# Reshaping a two-helix minibinder against a metal-sulfur cluster assembly factor

The starting design is a 70-residue minibinder that lays two helices across a surface made mostly of loops. Its target is a metal-sulfur cluster assembly factor from Chloroflexota.

Target sequence: MAFAHWGDKMIMKEEQEMATVTEQTIREALRKVIDPEVGMDVVTMGMIRQVEIDDEGKVEVKMVLTAPFCPLASYLMEQVRQATAQVPGVQEARVTRLDEPWDPRWMERPPGRM

Starting design: SAARRLARFMRGYVRYLQAYHREINRLERDGSRGARRRIRELERLHRRIKREAQREIARLKADWVAAANQ

This is the structural model for those sequences.
């Protein structure tokens, strides 16, 4: 027995408006940001610890640095801010450095080991 | 596993990075001619270590990607 559930799916798909700002949207944009000391993106490294988004589209990214005393630390944080600010729907982007040490257990794992 | 090898290498390299930058900062606070000379020596060594480490990271990442596709 077939039913018209397909029409509801089509309507939902068309009601998907412009990209909504979510933590996943921000993290995907941040994959282009490379830690210059390591040569890997900040998301795969597990450096992006929290992404907070308010109702007004203001985004705060809380991150940990692998080498907090590196002279490129400020540059890296600015690259994260810029990449976040460029996501459609983001009205304001801020980056906060967390003081906790980086932990290799935060790095992304291959599929199948979740 | 590929993931363990990448994480293990990264742990060692990040420890090196932290030690390197800590020493550079100490020598900068010293400010003497000898300290400035030592900074230049450490920076040259660091560039070599970084090149080799990033090559190894790329190899380990490729292994990790290949393992994920199986």
């Amino acid at each position: 027995m077939a039913f018209a559930h397909w029409g509801d799916k089509m309507i939902m798909k068309e009601e998907q408006e412009m990209a909504t700002v979510t933590e996943q949207t921000i993290r995907e944009a941040l994959r282009k940001v490379i830690d210059p000391e390591v040569g890997m993106d900040v998301v795969t490294m597990g450096m992006i610890r929290q992404v907070e988004i308010d109702d007004e589209g203001k985004v705060e990214v809380k991150m940990v640095l692998t080498a907090p005393f590196c002279p490129l630390a400020s540059y890296l944080m600015e690259q994260v801010r810029q990449a976040t600010a460029q996501v459609p729907g983001v009205q304001e982007a801020r980056v906060t450095r967390l003081d906790e040490p980086w932990d290799p257990r935060w790095m992304e794992r291959p599929p199948g080991r979740m | 596993s590929a993931a363990r090898r990448l994480a293990r290498f990264m742990r060692g390299y990040v420890r090196y990075l932290q030690a390197y930058h800590r020493e550079i900062n100490r020598l900068e606070r010293d400010g003497s001619r000898g300290a400035r000379r030592r900074i230049r020596e450490l920076e040259r060594l660091h560039r070599r270590i970084k090149r080799e480490a990033q090559r190894e990271i790329a190899r380990l990442k490729a292994d990790w990607v290949a393992a994920a596709n199986q």

Target residues are always introduced as such; all others belong to the binder. On helix 1, M10 nestles among target V38, M45, W102 and M107, while Y13 and Q18 hydrogen-bond to the backbone of target E37 and T66, respectively. On helix 2, K50 and Q54 hold the target's P36–V38 loop, and W64 and A68 rest against target P110.

All structures and binding outcomes here are computed, and none has been tested experimentally.

## Q18D/H21Y

Q: What would you expect Q18D/H21Y to do to binding strength, if anything?

A: Probably strengthen it. On helix 1, H21 lies against target F69 and C70. The larger tyrosine keeps those contacts, reaches target A67 and P71, and hydrogen-bonds to target E37. D18 gives up the bond to target T66, so tyrosine is the likelier contributor, although the replacements are not tested separately. This variant becomes the running best.

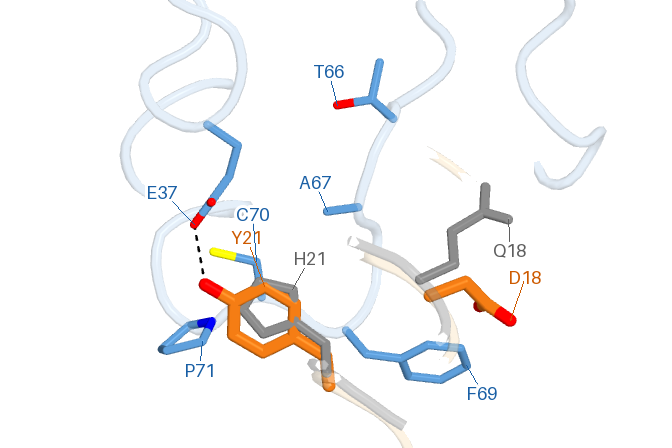
Q18D/H21Y, with old side chains in gray, new ones in orange, and target E37, T66, A67, F69, C70 and P71 in blue. Throughout, dashed lines are the polar contacts of just the one model drawn; the text counts only contacts that most of the models share.

## K50D/Q54S

Q: What's the likely effect of K50D/Q54S?

A: Likely a large loss in binding. The binder cannot be placed reliably, so its new contacts are unknown. On helix 2, aspartate may repel target E37, which K50 touches, and serine may be too short to reproduce Q54's bonds to the backbone of target P36 and E37.

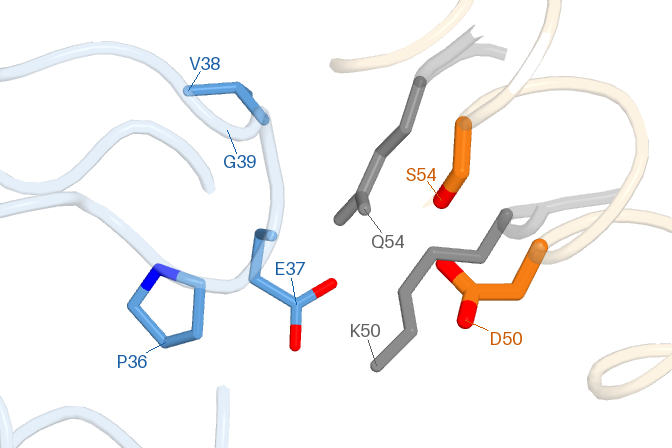
K50D/Q54S with target P36, E37, V38 and G39.

## D18N/K50R

Q: Does binding get worse or better with D18N/K50R?

A: Better, most likely. Asparagine has the hydrogen-bond donor that aspartate lacks, and it restores the bond to the backbone of target T66. Where K50 only rests against target E37, arginine adds a salt bridge. Either could help, and both carry forward.

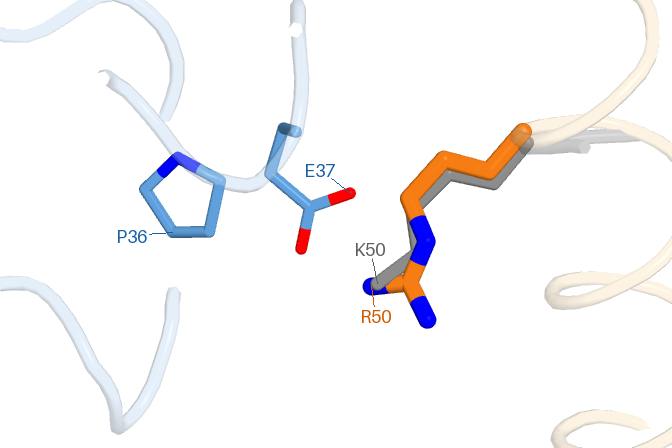
K50R beside target P36 and E37.

## R11I/Q54F

Q: If we introduce R11I/Q54F, should we expect the binder to improve?

A: No, expect a steep decline. I11 still touches target P104. F54 stays against the target's E37–G39 stretch, but its ring cannot make glutamine's hydrogen bonds to target P36 and E37. Covering polar backbone without offering it a partner is a plausible cost.

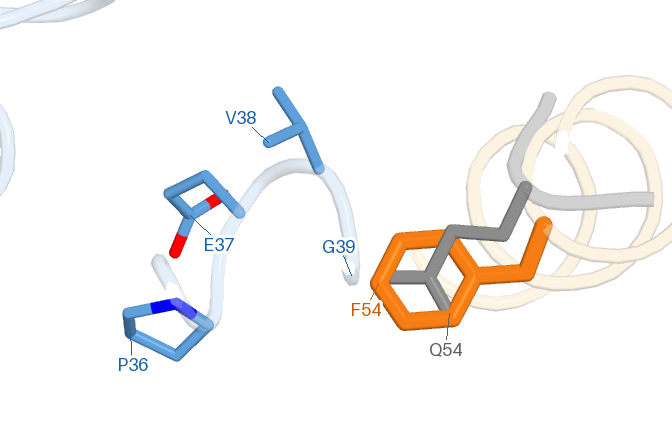
Q54F with target P36 through G39.

## L6W/M10F

Q: Is my colleague right that L6W/M10F binds more poorly than the running best?

A: Yes, far more poorly in the prediction. Both helix 1 positions keep their hydrophobic partners and add target M40, but Q54 loses its bond to target E37. The bulkier rings may shift how the binder sits, so extra contact need not mean a better fit.

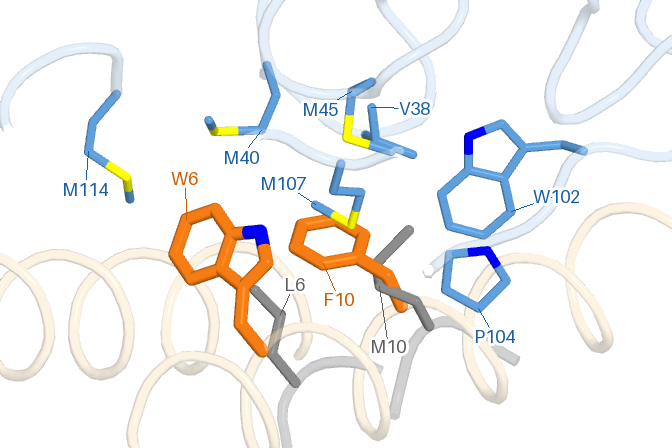
L6W/M10F among target V38, M40, M45, W102 and M107.

## N18V/N25T

Q: What would you expect N18V/N25T to do to binding?

A: Probably weaken it greatly. Valine's nonpolar side chain cannot keep N18's bond to target T66 and only grazes that loop, while Y13 stops packing against target E37. Position 25 merely brushes target F69 before and after, which makes valine the stronger suspect.

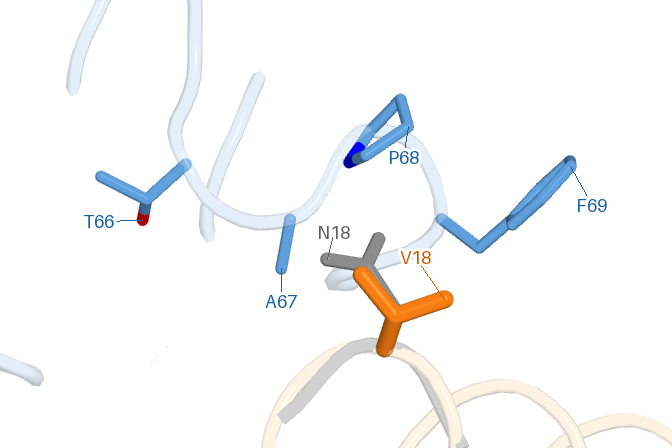
N18V beside target T66 through F69.

## Y13A/L17V

Q: What's the likely effect of Y13A/L17V?

A: Likely a major loss in binding. Y13 both lies against target E37 and bonds to its backbone, whereas alanine makes no lasting contact. V17 still reaches target E37. Shortening both helix 1 side chains probably leaves this loop poorly supported.

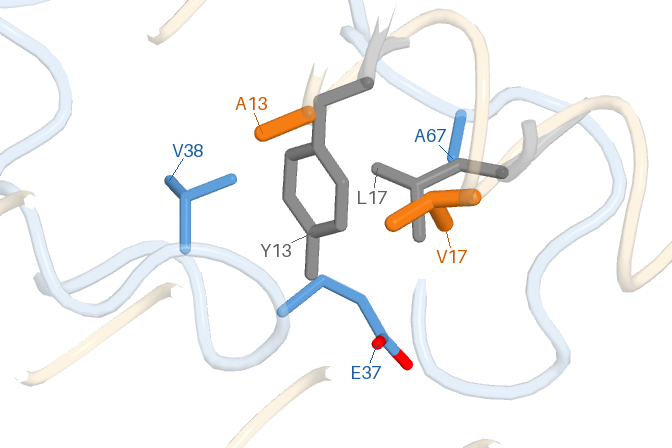
Y13A/L17V with target E37, V38 and A67.

## R11S/R50A

Q: Is binding worse or better with R11S/R50A?

A: Worse, most likely. Serine retains the contact with target P104, but alanine removes R50's salt bridge to target E37. Y13 and L17 also stop packing against that glutamate, suggesting a generally looser hold on it.

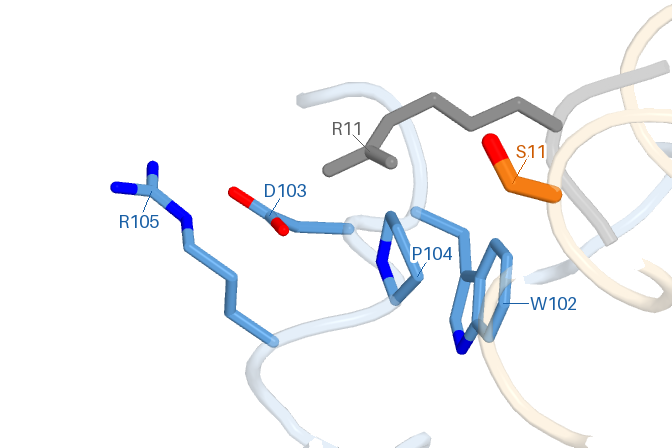
R11S beside target W102 through R105.

## N18W/I57F

Q: Should we expect N18W/I57F to improve the binder?

A: No, expect a sharp decline. W18 keeps the bond to target T66 and adds target P68 and F69. On helix 2, F57 extends beyond target V38 to target M40 and M107. Crowding could explain the result, since M10 loses its packing against target M45, as does Y13 against target E37.

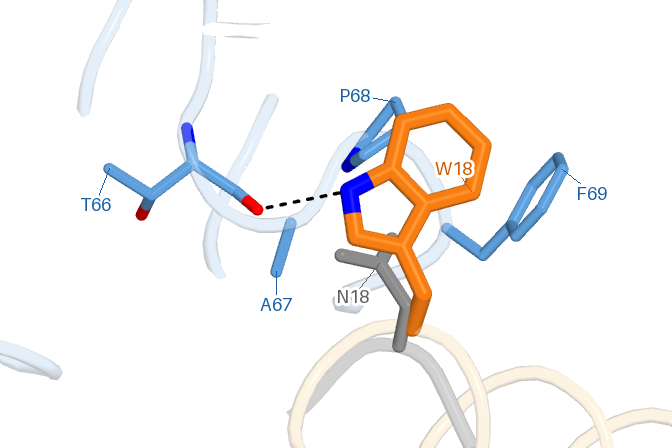
N18W with target T66, A67, P68 and F69.

## M10L/R22W

Q: My colleague thinks M10L/R22W binds more poorly than the running best. Is that true?

A: Yes, it is predicted to be much weaker. No dependable bound arrangement emerges. Branched leucine may fit less well than flexible methionine among target V38, M45, W102 and M107, or tryptophan may be too bulky where R22 skims target F69.

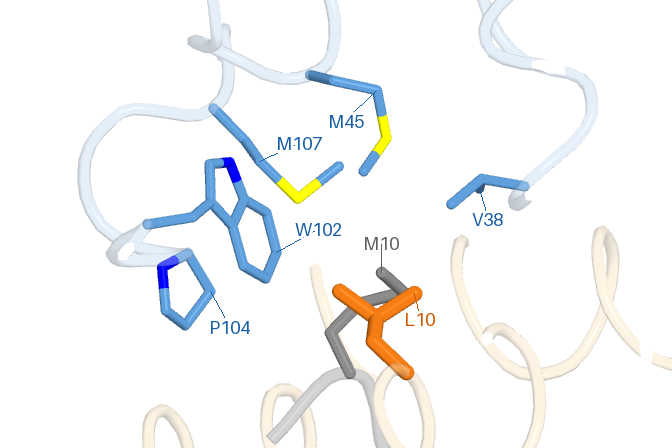
M10L with target V38, M45, W102, P104 and M107.

## F9L/N25A

Q: What, if anything, would F9L/N25A do to binding strength?

A: Probably nothing. Neither side chain at position 9 has a lasting target contact, and A25 gives up only a glancing touch on target F69. Both helix 1 positions seem peripheral. The running best stays as it is.

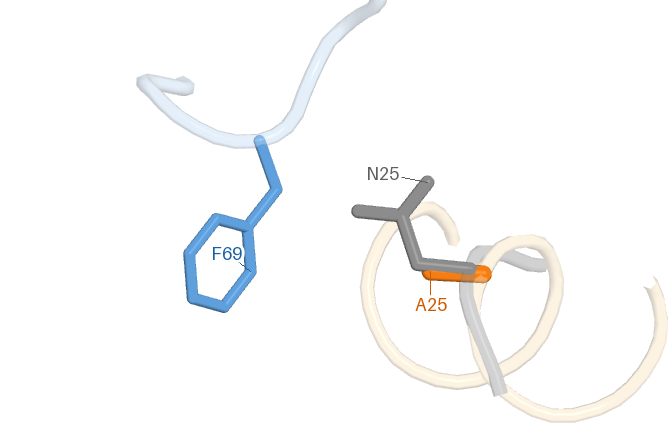
N25A with target F69.

## N18M/H46N

Q: What effect is N18M/H46N likely to have?

A: Likely a large loss in binding. The model finds no convincing placement, so only the old contacts offer clues. N18 hydrogen-bonds to target T66 and H46, on helix 2, to target E37. The variant may disturb both polar anchors at once.

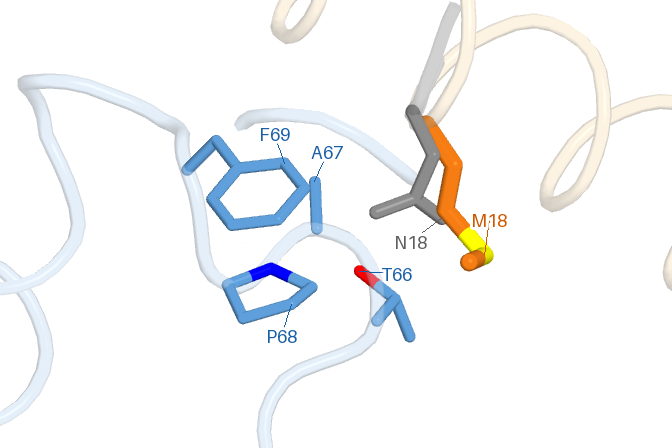
N18M with target T66 through F69.

## R4E/A7E

Q: Does R4E/A7E make binding worse or better?

A: Better, most likely. On helix 1, A7 touches only target P104, while glutamate also reaches target R105. Nearby, R11 gains a salt bridge to target D103. Position 4 stays out of steady contact, though making this arginine-rich helix less positive may suit the target's nearby arginines. Both replacements join the running best.

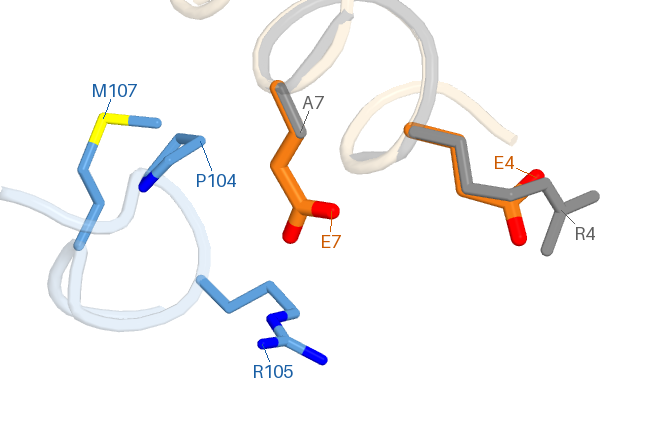
R4E/A7E with target P104, R105 and M107.

## E7Y/N69L

Q: If we introduce E7Y/N69L, should the binder improve?

A: No, expect no meaningful change. Y7 keeps target P104 and R105 and picks up target M107, which M10 loses. L69 stops packing against target R113 but still bonds to it through its own backbone. These trades may cancel, and neither replacement is kept.

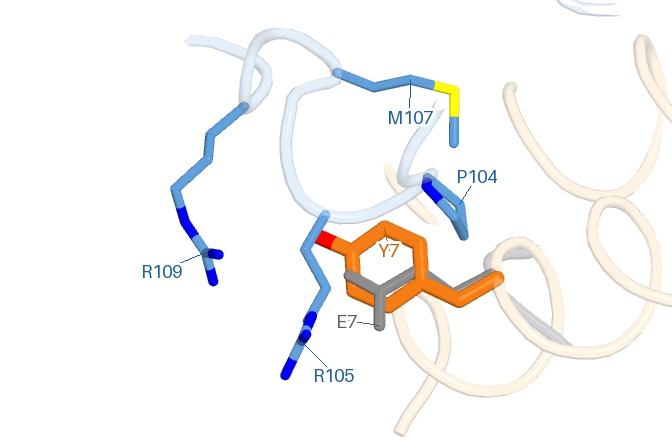
E7Y beside target P104, R105, M107 and R109.

## Y13Q/R50N

Q: Does Y13Q/R50N bind more poorly than the running best, as my colleague thinks?

A: Yes, by a wide predicted margin. Q13 loses tyrosine's packing and hydrogen bond to target E37. N50 bonds to that glutamate's backbone but, being neutral, cannot replace the salt bridge. Polarity alone seems insufficient for this pair.

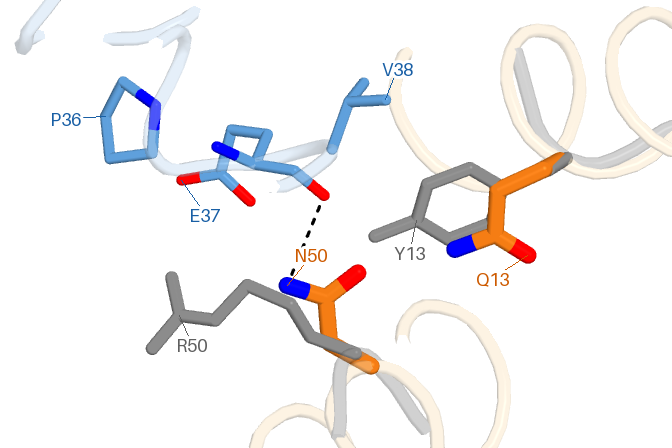
Y13Q/R50N with target P36, E37 and V38.

## L6F/V14L

Q: How would you expect L6F/V14L to affect binding?

A: Probably weaken it. F6 keeps target M107 and adds target M40, while L14 touches target T66 and W102 just as valine does. The contacts do not explain the decline.

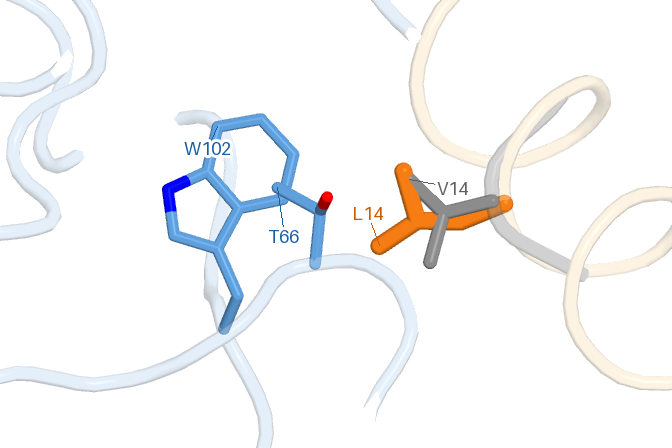
V14L beside target T66 and W102.

## L17K/R50H

Q: What's the likely effect of L17K/R50H?

A: Likely a heavy loss in binding. K17 gains a hydrogen bond to target T66, and H50 gains one to target P36. However, target E37 loses its salt bridge and its bond from H46, and Q54 lets go of target P36. The new bonds apparently cannot compensate for the disrupted network.

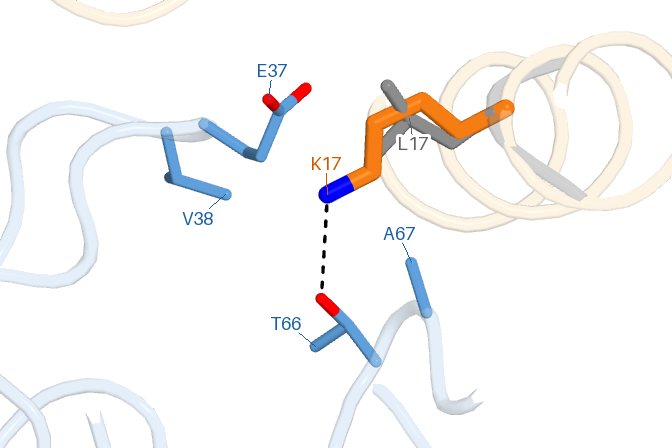
L17K with target E37, V38, T66 and A67.

## I57W/A68Q

Q: Will binding be worse or better with I57W/A68Q?

A: Worse, most likely. Q68 rests on target P110 as alanine does. W57 adds contact with target M40 and a bond to the backbone of target V38, but Q54 trades its bonds to target P36 and E37 for one to target V38. The large ring may displace its helix 2 neighbor.

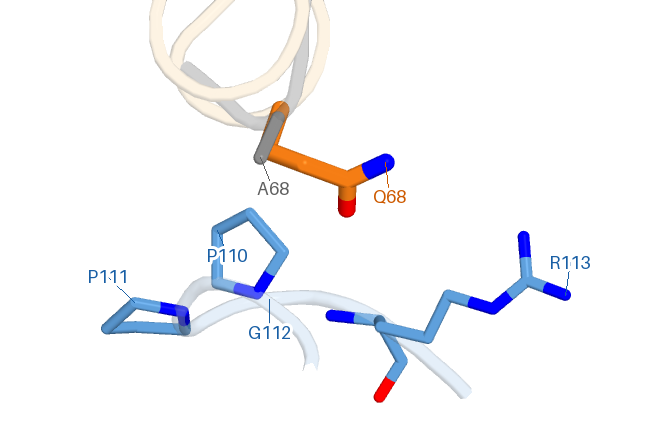
A68Q beside target P110 through R113.

## E7K/W64N

Q: Should we expect an improvement from E7K/W64N?

A: No, expect a large decline. K7 still touches target P104 and R105 but brings positive charge near target R109, and R11 loses its salt bridge to target D103. The smaller N64 keeps target P110 but loses target R109. Repulsion and reduced packing may both contribute.

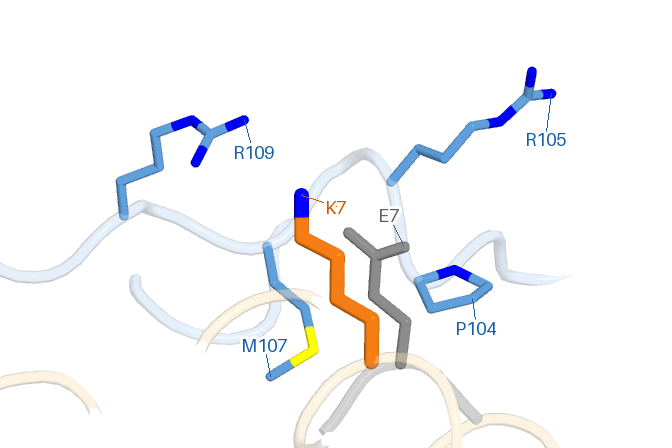
E7K with target P104, R105, M107 and R109.

## R4E/A7E/Q18N/H21Y/K50R

The best design overall is the variant made by adding R4E/A7E, which also carries Q18N, H21Y and K50R relative to the start. Its interface is modelled with confidence, and it is predicted to bind far better than the starting design.

Final design: SAAERLERFMRGYVRYLNAYYREINRLERDGSRGARRRIRELERLHRRIRREAQREIARLKADWVAAANQ

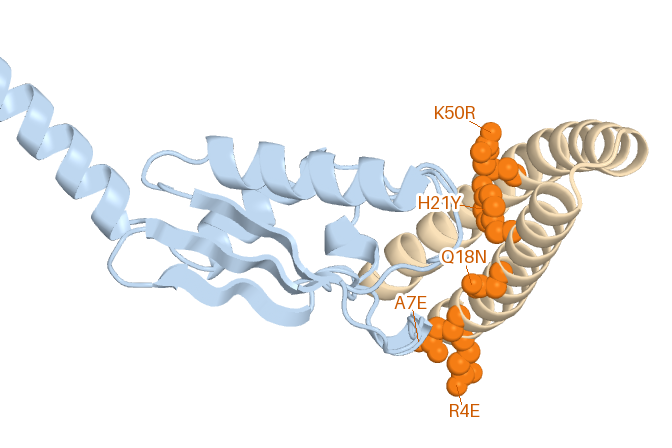
The final complex, with the target pale blue, the binder pale orange, and side chains that differ from the start as orange spheres.

## What this target wants from a binder

The predictions favor surrounding target E37 and satisfying the backbone of its loop. That means tyrosines at 13 and 21 for packing and hydrogen bonds, arginine at 50 for a salt bridge, and glutamine at 54 for backbone bonds, supported by L17 and H46. A small amide at 18 suits the backbone of target T66.

On the hydrophobic patch around target V38, W102 and M107, they favor the moderately sized L6, M10, V14 and I57. Every variant that enlarges these residues fares worse, even when it adds contacts. A large ring appears more useful at 64, against target R109 and P110. Position 7 accommodates glutamate or tyrosine, while lysine looks risky beside the target's arginines.

Because the replacements come in pairs, these individual preferences remain inferences. Together, the predictions argue against crowding the hydrophobic patch, placing like charges side by side, and trading away the polar network around target E37 for extra packing.